How do you get a grip on a protein surface that is largely content in water? That was the problem posed by this site on a ciliate calponin-homology (CH) domain-containing protein. Its helices and loops offered amides, hydroxyls and charges, with tyrosine rings and a few aliphatic groups among them. A binder had to displace water from those polar groups and offer something worthwhile in return.

Here is the target: MKSKDMDAPPLSEDELNEIYNWVDSVPLSRPKKHIGRDFADGVLIAEIIQHYVPSIIDIHNYSLAHSVQQKQYNWNTLNAKVFRKMGFQITQKDIDAVIQVIPEAIERILKVIQVKLDMFLEHSEQNQVQKQEKPNEISKNQNQVNHSKSAVNNKQNDKDLVIQDQKETIEILELKIQKLEQLVKLKDSKIQQLTQKLQQAGIK

And here is the starting nanobody: EVQLVESGGGLVQAGESLRLSCAASGSISSNTAMGWYRQPPGKQREGVAAIFPDGTLRYAESVKGRFAISKANAKNTVYLQMNSLRPEDTAVYYCKVSDPYDDYWGQGTQVTVSS

Modelled complex:
């Protein structure tokens, strides 16, 4: 199997160097002698995830592996318990390439993981900002008007007004979700375009 | 569905040994890891030892050389031999059985090590 058969996109020389620098910046349990062999069992990937997002990974689920069976187990566990929570999976074709230590296979996978980690962390930060803005905005203006009037009239009207206010809040949140999903689509499309330009026009 | 029953916990003096066992009921595939976690008082649950489908072992650094995990496949049972126990080994010990997709946990057994 050759690296061109992988689903993960190929990397430019600059992207390869950036990946090597990134990996060197993460504290890992073992010396980095040969990145392809060292990462083939998936355990160092688990350590990278633990470094950035310890809440979504249990490092004790992964064992340093010499057999293909255990390496496959580790990558399947990453896919099912970690990468799914981040919204992606590594294909079996690409897992096979990494386990076989195909040249550049792990670097291409590391780039995919780096991008998805950045997106996952950015999404978590935006959710925190929305939670703070939502309470502040609600206490300021629109929700006061929608909420406060129901208590004066009667019990039936109070219940109906609360239901309507909740429906409006749900509508606003759904629109925000749609906007964020569109932004993710645009960023993914831009990343794909830039990757293609770098491959075609890089160091000519 | 897998159900797990831990046993062998108790109160011991520092330097002594205990052996925990965990019997798994139900159907367990060959692609299953078995192991032990512990939760010290006021701390988060942490991994202690695991045995993986190909027989490889993992230990927490704090227990290496003192604890030994083993498995009796015919009984669907995993053991944790805990030697040279220290007060910091005091915790509720949980058995875990897992594959890539699912985790199953025991209810825990208390281990208390007095100085």
């Amino acid at each position: 199997m050759k690296s061109k058969d992988m689903d993960a996109p190929p990397l430019s020389e600059d992207e390869l160097n950036e990946i090597y620098n990134w990996v060197d910046s993460v504290p890992l349990s073992r010396p980095k002698k040969h990145i392809g062999r060292d990462f083939a069992d998936g355990v160092l990937i688990a350590e990278i995830i633990q470094h950035y997002v310890p809440s979504i990974i249990d490092i004790h689920n992964y064992s340093l592996a010499h057999s293909v069976q255990q390496k496959q187990y580790n990558w399947n566990t990453l896919n099912a318990k970690v990468f799914r929570k981040m919204g992606f999976q590594i294909t079996q074709k690409d897992i096979d390439a990494v386990i076989q230590v195909i040249p550049e296979a792990i670097e291409r996978i590391l780039k995919v993981i780096q991008v998805k980690l950045d997106m996952f962390l950015e999404h978590s930060e935006q959710n925190q900002v929305q939670k703070q803005e939502k309470p502040n905005e609600i206490s300021k203006n629109q929700n006061q008007v929608n909420h406060s009037k129901s208590a004066v009239n009667n019990k039936q009207n109070d219940k109906d007004l609360v239901i309507q206010d909740q429906k409006e809040t749900i509508e606003i949140l759904e629109l925000k979700i749609q906007k964020l999903e569109q932004l993710v689509k645009l960023k993914d499309s831009k990343i794909q375009q830039l990757t293609q330009k770098l491959q075609q026009a890089g160091i000519k | 569905e897998v159900q797990l029953v831990e046993s062998g916990g108790g109160l011991v003096q520092a330097g002594e040994s205990l052996r925990l066992s965990c019997a798994a009921s139900g159907s367990i595939s060959s692609n299953t890891a078995m192991g032990w976690y512990r939760q010290p008082p006021g701390k988060q649950r942490e991994g202690v030892a695991a045995i993986f489908p190909d027989g490889t072992l993992r230990y927490a650094e704090s227990v290496k050389g003192r604890f030994a995990i083993s498995k009796a496949n015919a009984k669907n049972t995993v053991y944790l031999q805990m030697n040279s126990l220290r007060p910091e080994d005091t915790a509720v010990y949980y058995c875990k059985v897992s594959d890539p997709y699912d985790d199953y946990w025991g209810q825990g057994t208390q281990v208390t090590v007095s100085s």

I'll number residues sequentially along each chain, without an antibody numbering scheme. All the structures and effects on binding were computed, and none has been tested in the laboratory.

At the start, the binder's CDR2 placed F52 against target N61, Y62, S63, Q70 and Y73, with R58 lying along target I59 and H60. In CDR3, P100 rested on target Y73, N76 and T77, while K96 and D103 formed salt bridges with target D58 and K81, respectively. A script chose the changes, and each mutant was built on, and compared with, the best design so far.

We began in CDR2 with T56G, and the modelled interface improved. The threonine had hydrogen-bonded to target S63, which glycine only grazed. Binder D54 also lost its hydrogen bond to target S67, and binder F52 its contact with target Q70. Lost contacts hardly explain a gain, though glycine may have let the loop adopt an easier backbone conformation. T56G was carried forward.

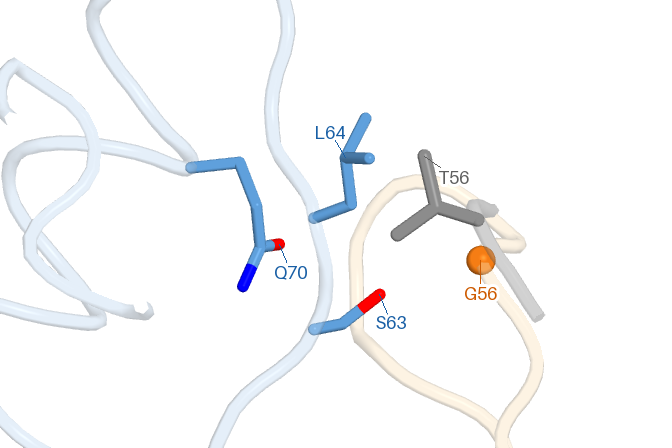
T56G near target S63, L64 and Q70, with the old side chain in gray, the new one in orange and target residues in blue. Each close-up shows one of several predicted models, with close polar atoms joined by dashes; some don't hold up in repeat predictions, and the text doesn't count them.

F52L+D102E ranked far worse, and no reliable bound arrangement emerged. The binder's phenylalanine had spanned target N61, Y62, S63 and Y73, whereas its D102 had scarcely reached target K81. I would suspect the loss of the broad, flat ring, but the two changes were not separated.

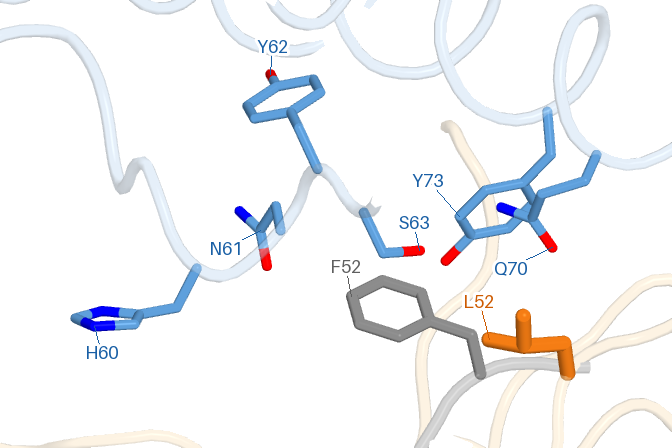
F52L beside target N61, Y62, S63 and Y73.

For P53E+P100W, the predicted effect was strongly negative, again with no trustworthy pose. Both binder prolines had leaned on target Y73, and P100 on N76 and T77 too. A charge at one position or a bulky indole at the other could have spoiled that fit, and both loops lost a backbone restraint.

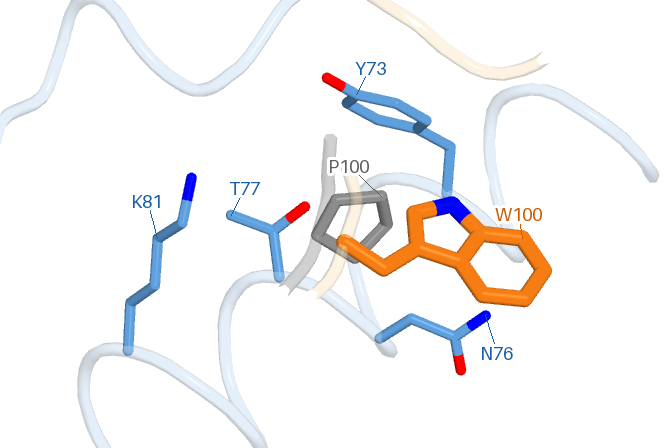
P100W laid onto the earlier design's pose, with target Y73, N76, T77 and K81.

The mutant T32H+D102N ranked better. In CDR1, the threonine had brushed target Y73, and the histidine found no lasting partner. The new asparagine in CDR3 stayed as marginal to target K81 as the aspartate had been, and binder N31 stopped packing on target Y73. The contacts offer no explanation here. Both changes joined the best design so far.

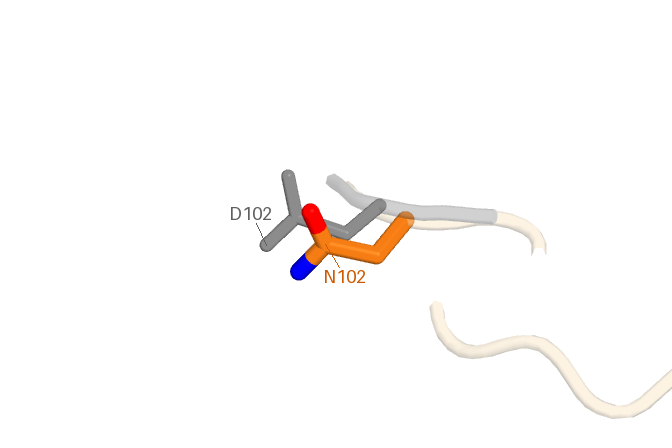
D102N, with no target residue close enough to be drawn.

Back in CDR2, P53F+D54S was expected to enhance affinity. Where proline had packed only on target Y73, phenylalanine covered Q69, Q70 and Y73. Serine kept the aspartate's packing on target Q70 and added a hydrogen bond to it, and binder F52 regained its contact with that same glutamine. Notice that an amide has flat faces for a ring to cover and polar edges for a hydroxyl to meet. That pairing plausibly helped, although the credit belongs to the changes jointly. Both were kept.

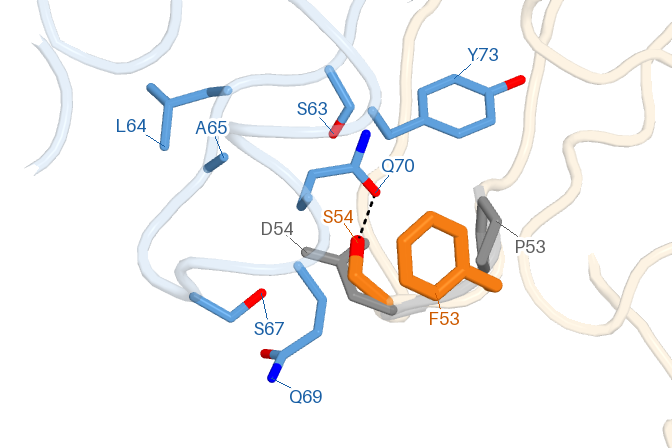
P53F+D54S with target S67, Q69, Q70 and Y73.

With G56D+P100R, the modelled interface deteriorated sharply, leaving no dependable pose. The binder gave up a glycine that just skirted target S63 and the proline seated on target Y73, N76 and T77. Either a less accommodating CDR2 backbone or a long, charged chain in the proline's place might have been responsible.

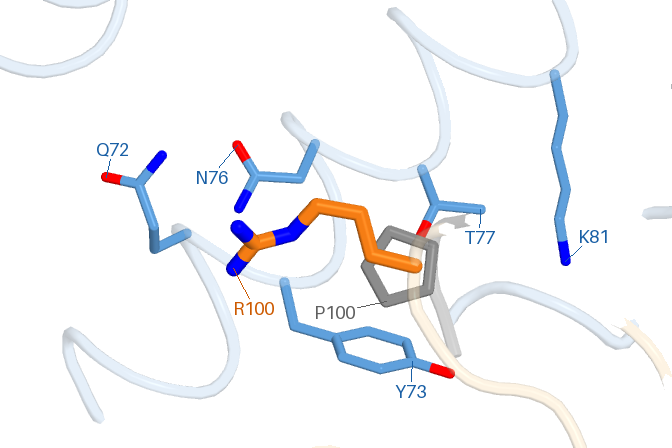
P100R laid onto the earlier design's pose, near target Y73, N76, T77 and K81.

R58L+S98K was expected to be a much weaker binder, and it could not be placed with confidence. The binder's arginine had packed on target I59 and H60 while hydrogen-bonding to the backbone of I59 and Y62, bonds a leucine side chain cannot make. Lysine, meanwhile, brought bulk and positive charge where binder S98 had lightly touched target N61, Y73 and K81. Either could have been costly.

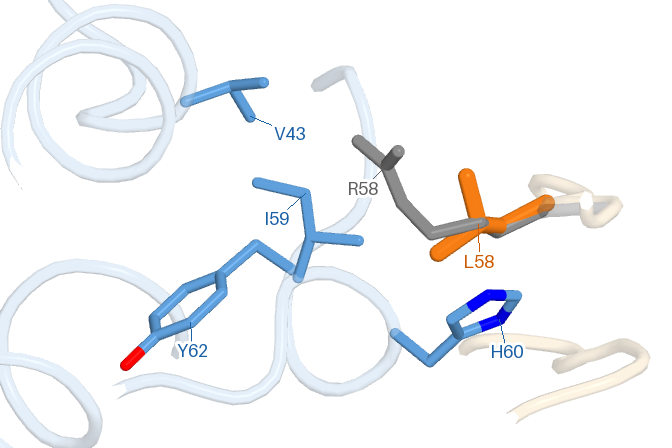
R58L laid onto the earlier design's pose, with target I59, H60 and Y62.

Next came F52H+D103Q, which ranked much worse. Histidine held on to target S63 and Y73 but lost the phenylalanine's packing on N61, Y62 and Q70. Neutral glutamine gave up the salt bridge to target K81. Binder S98 gained a backbone hydrogen bond to target Y73, and binder K96 no longer sat near the like charge of target K81, but these apparently could not repay the losses.

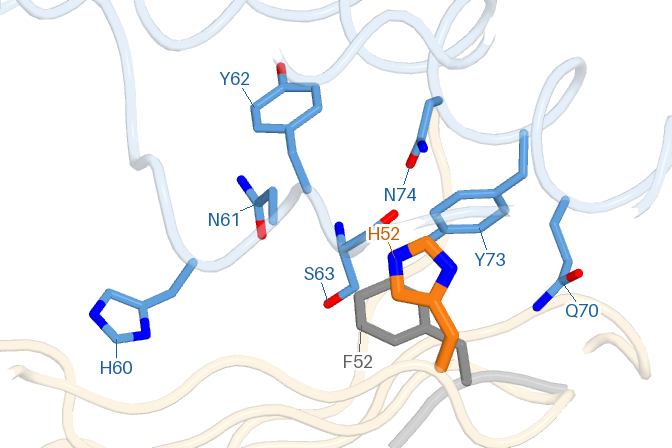
F52H among target N61, Y62, S63, Q70 and Y73.

A33K+N102T had a large negative predicted effect. The alanine in CDR1 had barely reached target Y73, while lysine hydrogen-bonded to target N61 and the backbone of H60. Threonine lost the asparagine's faint contact with target K81, and binder D99 lost its backbone hydrogen bond to that residue. Perhaps the lysine's new bonds did not cover the cost of removing water from its charge, or perhaps CDR3 was disturbed.

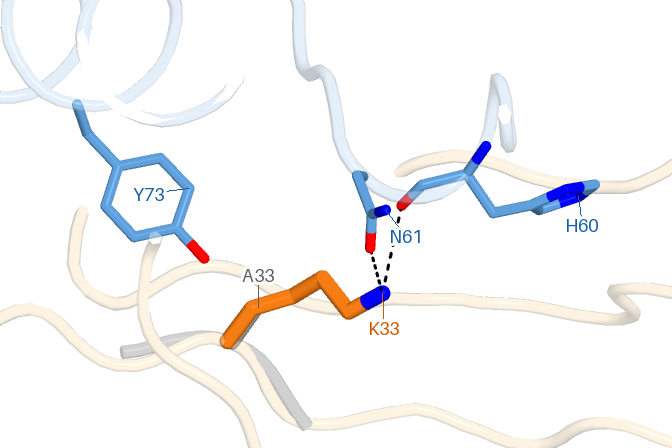
A33K with target H60, N61 and Y73.

Y59F left the ranking essentially unchanged. Either ring only skimmed target H60, so the binder's hydroxyl seemed to matter little to the interface. The best design so far retained its tyrosine.

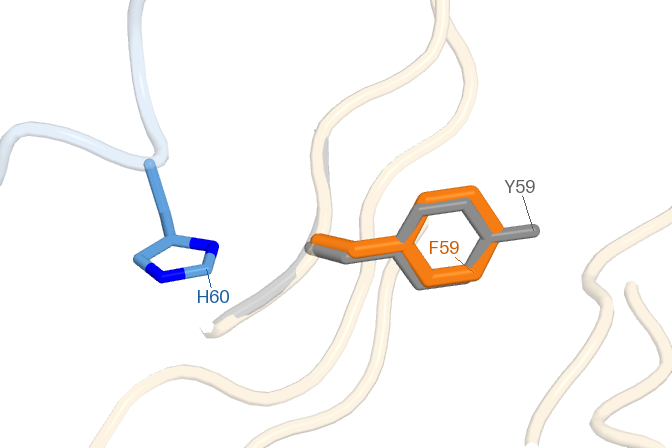
Y59F beside target H60.

F52R, made on its own, was expected to reduce affinity greatly, and no credible pose was found. Binder F52 had been packed among target N61, Y62, S63, Q70 and Y73. You might think such polar neighbors would welcome arginine, but the result suggests that this spot suited a rigid, nonpolar ring far better than a flexible, charged chain.

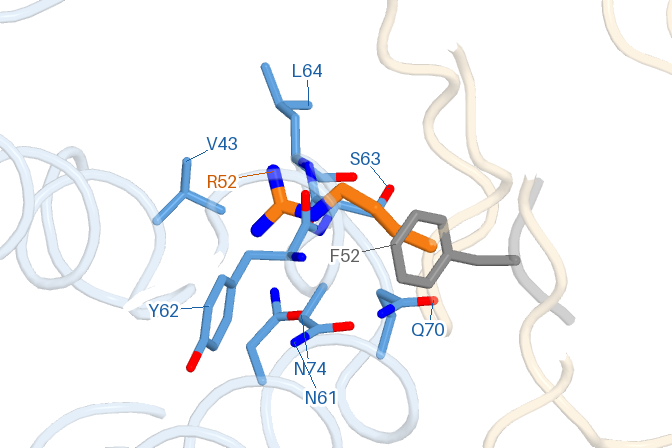
F52R laid onto the earlier design's pose, with target N61, Y62, S63 and Q70.

The modelled interface also deteriorated markedly with F52Y+D99Q. Tyrosine hydrogen-bonded to the backbone of target H60 and Y62 and kept most of the phenylalanine's packing, but lost target Y73. Glutamine preserved the aspartate's backbone bond to target K81. Nearby, binder S98 gained hydrogen bonds to target N61 and Y73, and binder P100 gained one to target K81 while slipping off T77. So extra hydrogen bonds did not ensure a better prediction, possibly because they came at the expense of packing.

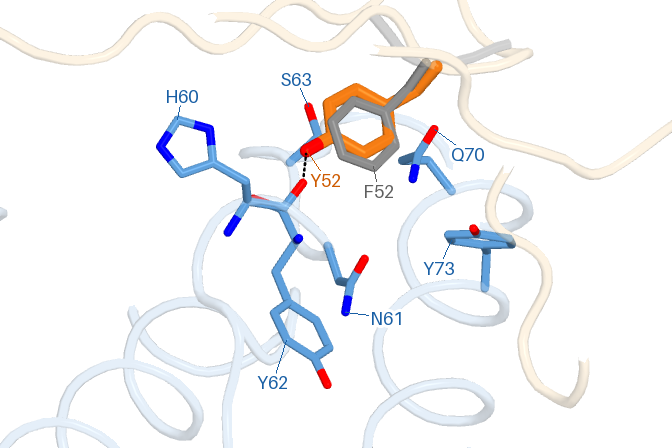
F52Y with target H60, N61, Y62 and Y73.

S98N+P100A ranked worse. Asparagine turned the serine's glancing contact with target Y73 into a hydrogen bond. Alanine still packed on target N76 and T77 but lost the proline's contact with Y73. One reading is that the new bond was a poor substitute for proline's ring and stiffness.

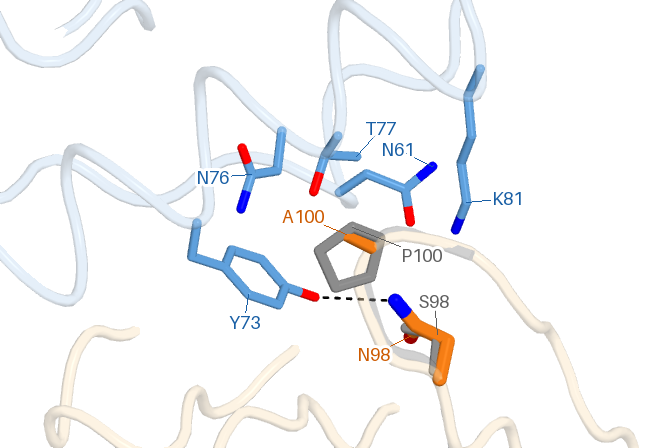
S98N+P100A with target Y73, N76, T77 and K81.

S98N+D99Y was expected to be a far weaker binder. The asparagine now hydrogen-bonded to target Y73 through both side chain and backbone. Tyrosine, however, lost the aspartate's backbone bond to target K81 and only grazed Y73 and K81. A bulky residue may have shifted CDR3, but S98N was never tried alone and could share the blame.

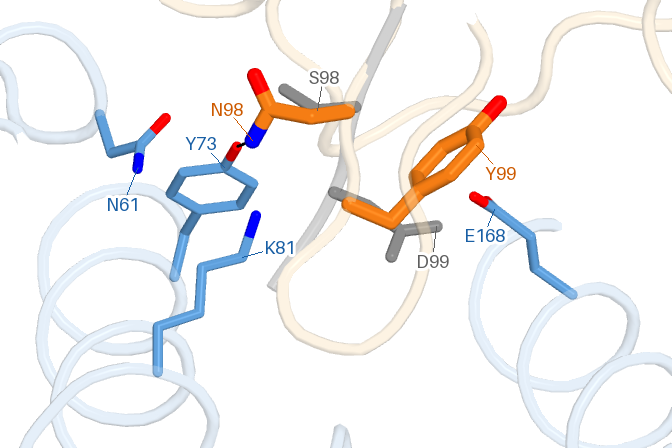
S98N+D99Y with target N61, Y73 and K81, the old binder laid onto the new pose.

The predicted effect of L57P was heavily negative. Leucine had hardly touched target S63, and proline made no persistent contact. Its CDR2 neighbors rearranged: S54, G55 and G56 gained hydrogen bonds to target S67, Q70 and S63, respectively, while S54 stopped packing on Q70. Proline restricts the backbone and lacks an amide hydrogen, so it probably distorted the loop.

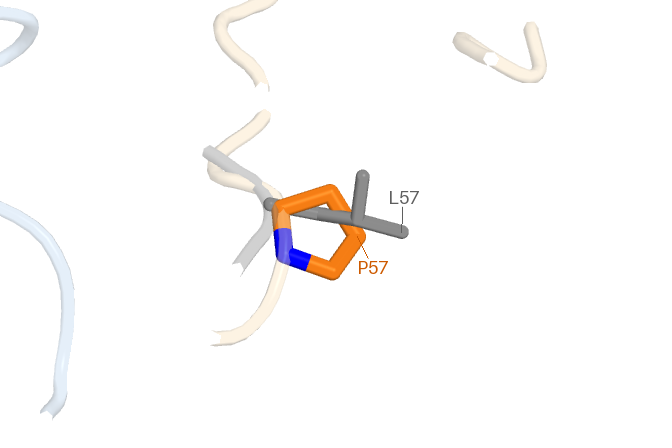
L57P, with no target residue near enough to be shown.

G56Y+P100A ranked far below the best design so far. Tyrosine reached beyond the glycine's slight contact with target S63 to pack on L64 and H66, and binder N31 gained a hydrogen bond to target Q69. But alanine again lacked the proline's contact with target Y73, and binder F52 lost target Q70. The new peripheral contacts seem to have been a bad trade for central ones.

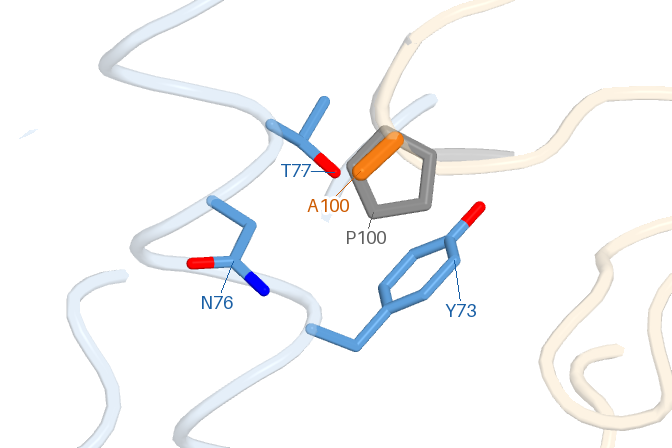
P100A with target Y73, N76 and T77, the old binder laid onto the new pose.

In CDR1, N31M was expected to reduce affinity substantially. Asparagine had been only loosely in touch with target Y73, methionine had no stable contact, and binder H32 now packed on that tyrosine. These small shifts do not account for so large a drop.

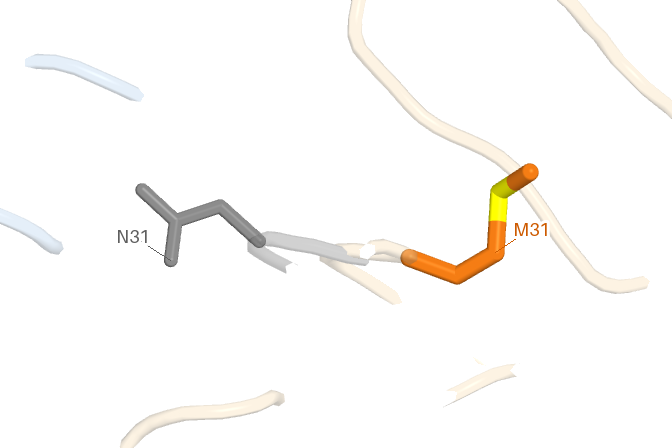
N31M, the old binder laid onto the new pose, with no target residue close enough to be drawn.

The best design overall was therefore T32H+P53F+D54S+T56G+D102N. It ranked far better than the starting nanobody, and its interface was predicted with confidence.

Here is its sequence: EVQLVESGGGLVQAGESLRLSCAASGSISSNHAMGWYRQPPGKQREGVAAIFFSGGLRYAESVKGRFAISKANAKNTVYLQMNSLRPEDTAVYYCKVSDPYNDYWGQGTQVTVSS

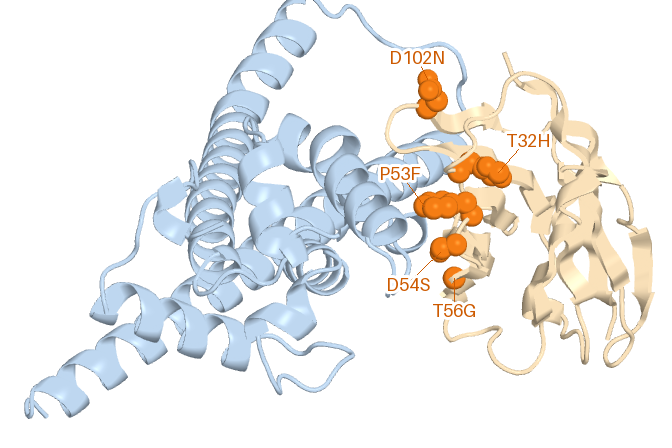
The whole final complex, with the target in pale blue, the binder in pale orange and the side chains that differ from the start as orange spheres.

So what did this target want? The predictions favored nonpolar rings around target Y73: binder F52 spanning the N61–S63 stretch and Q70, F53 covering Q69 and Q70, and P100 resting on N76 and T77, with Y101 alongside on target A80. In CDR2 they also favored a small hydroxyl at binder position 54 to meet target Q70, and glycine at 56.

Around that packing, the favored design matched polar groups to specific partners. Binder R58 bonded to the backbone of target I59 and Y62. Binder K96 and the framework's Y37 engaged target D58, with K96 also bonding to target N61. Binder D103 supplied a countercharge for target K81, which the backbone of binder D99 held as well. Y37, K96 and Y101 were never varied, so their roles rest on the modelled contacts alone.

As for what to avoid, the clearest predicted penalties came from single changes in the binder: arginine at 52, proline at 57 and methionine at 31. Every mutant that replaced F52, G56, R58, D99, P100 or D103 also lost ground, though mostly with a second change clouding the cause. Even on this polar surface, the predictions favored preserving ring packing and loop shape over collecting extra hydrogen bonds.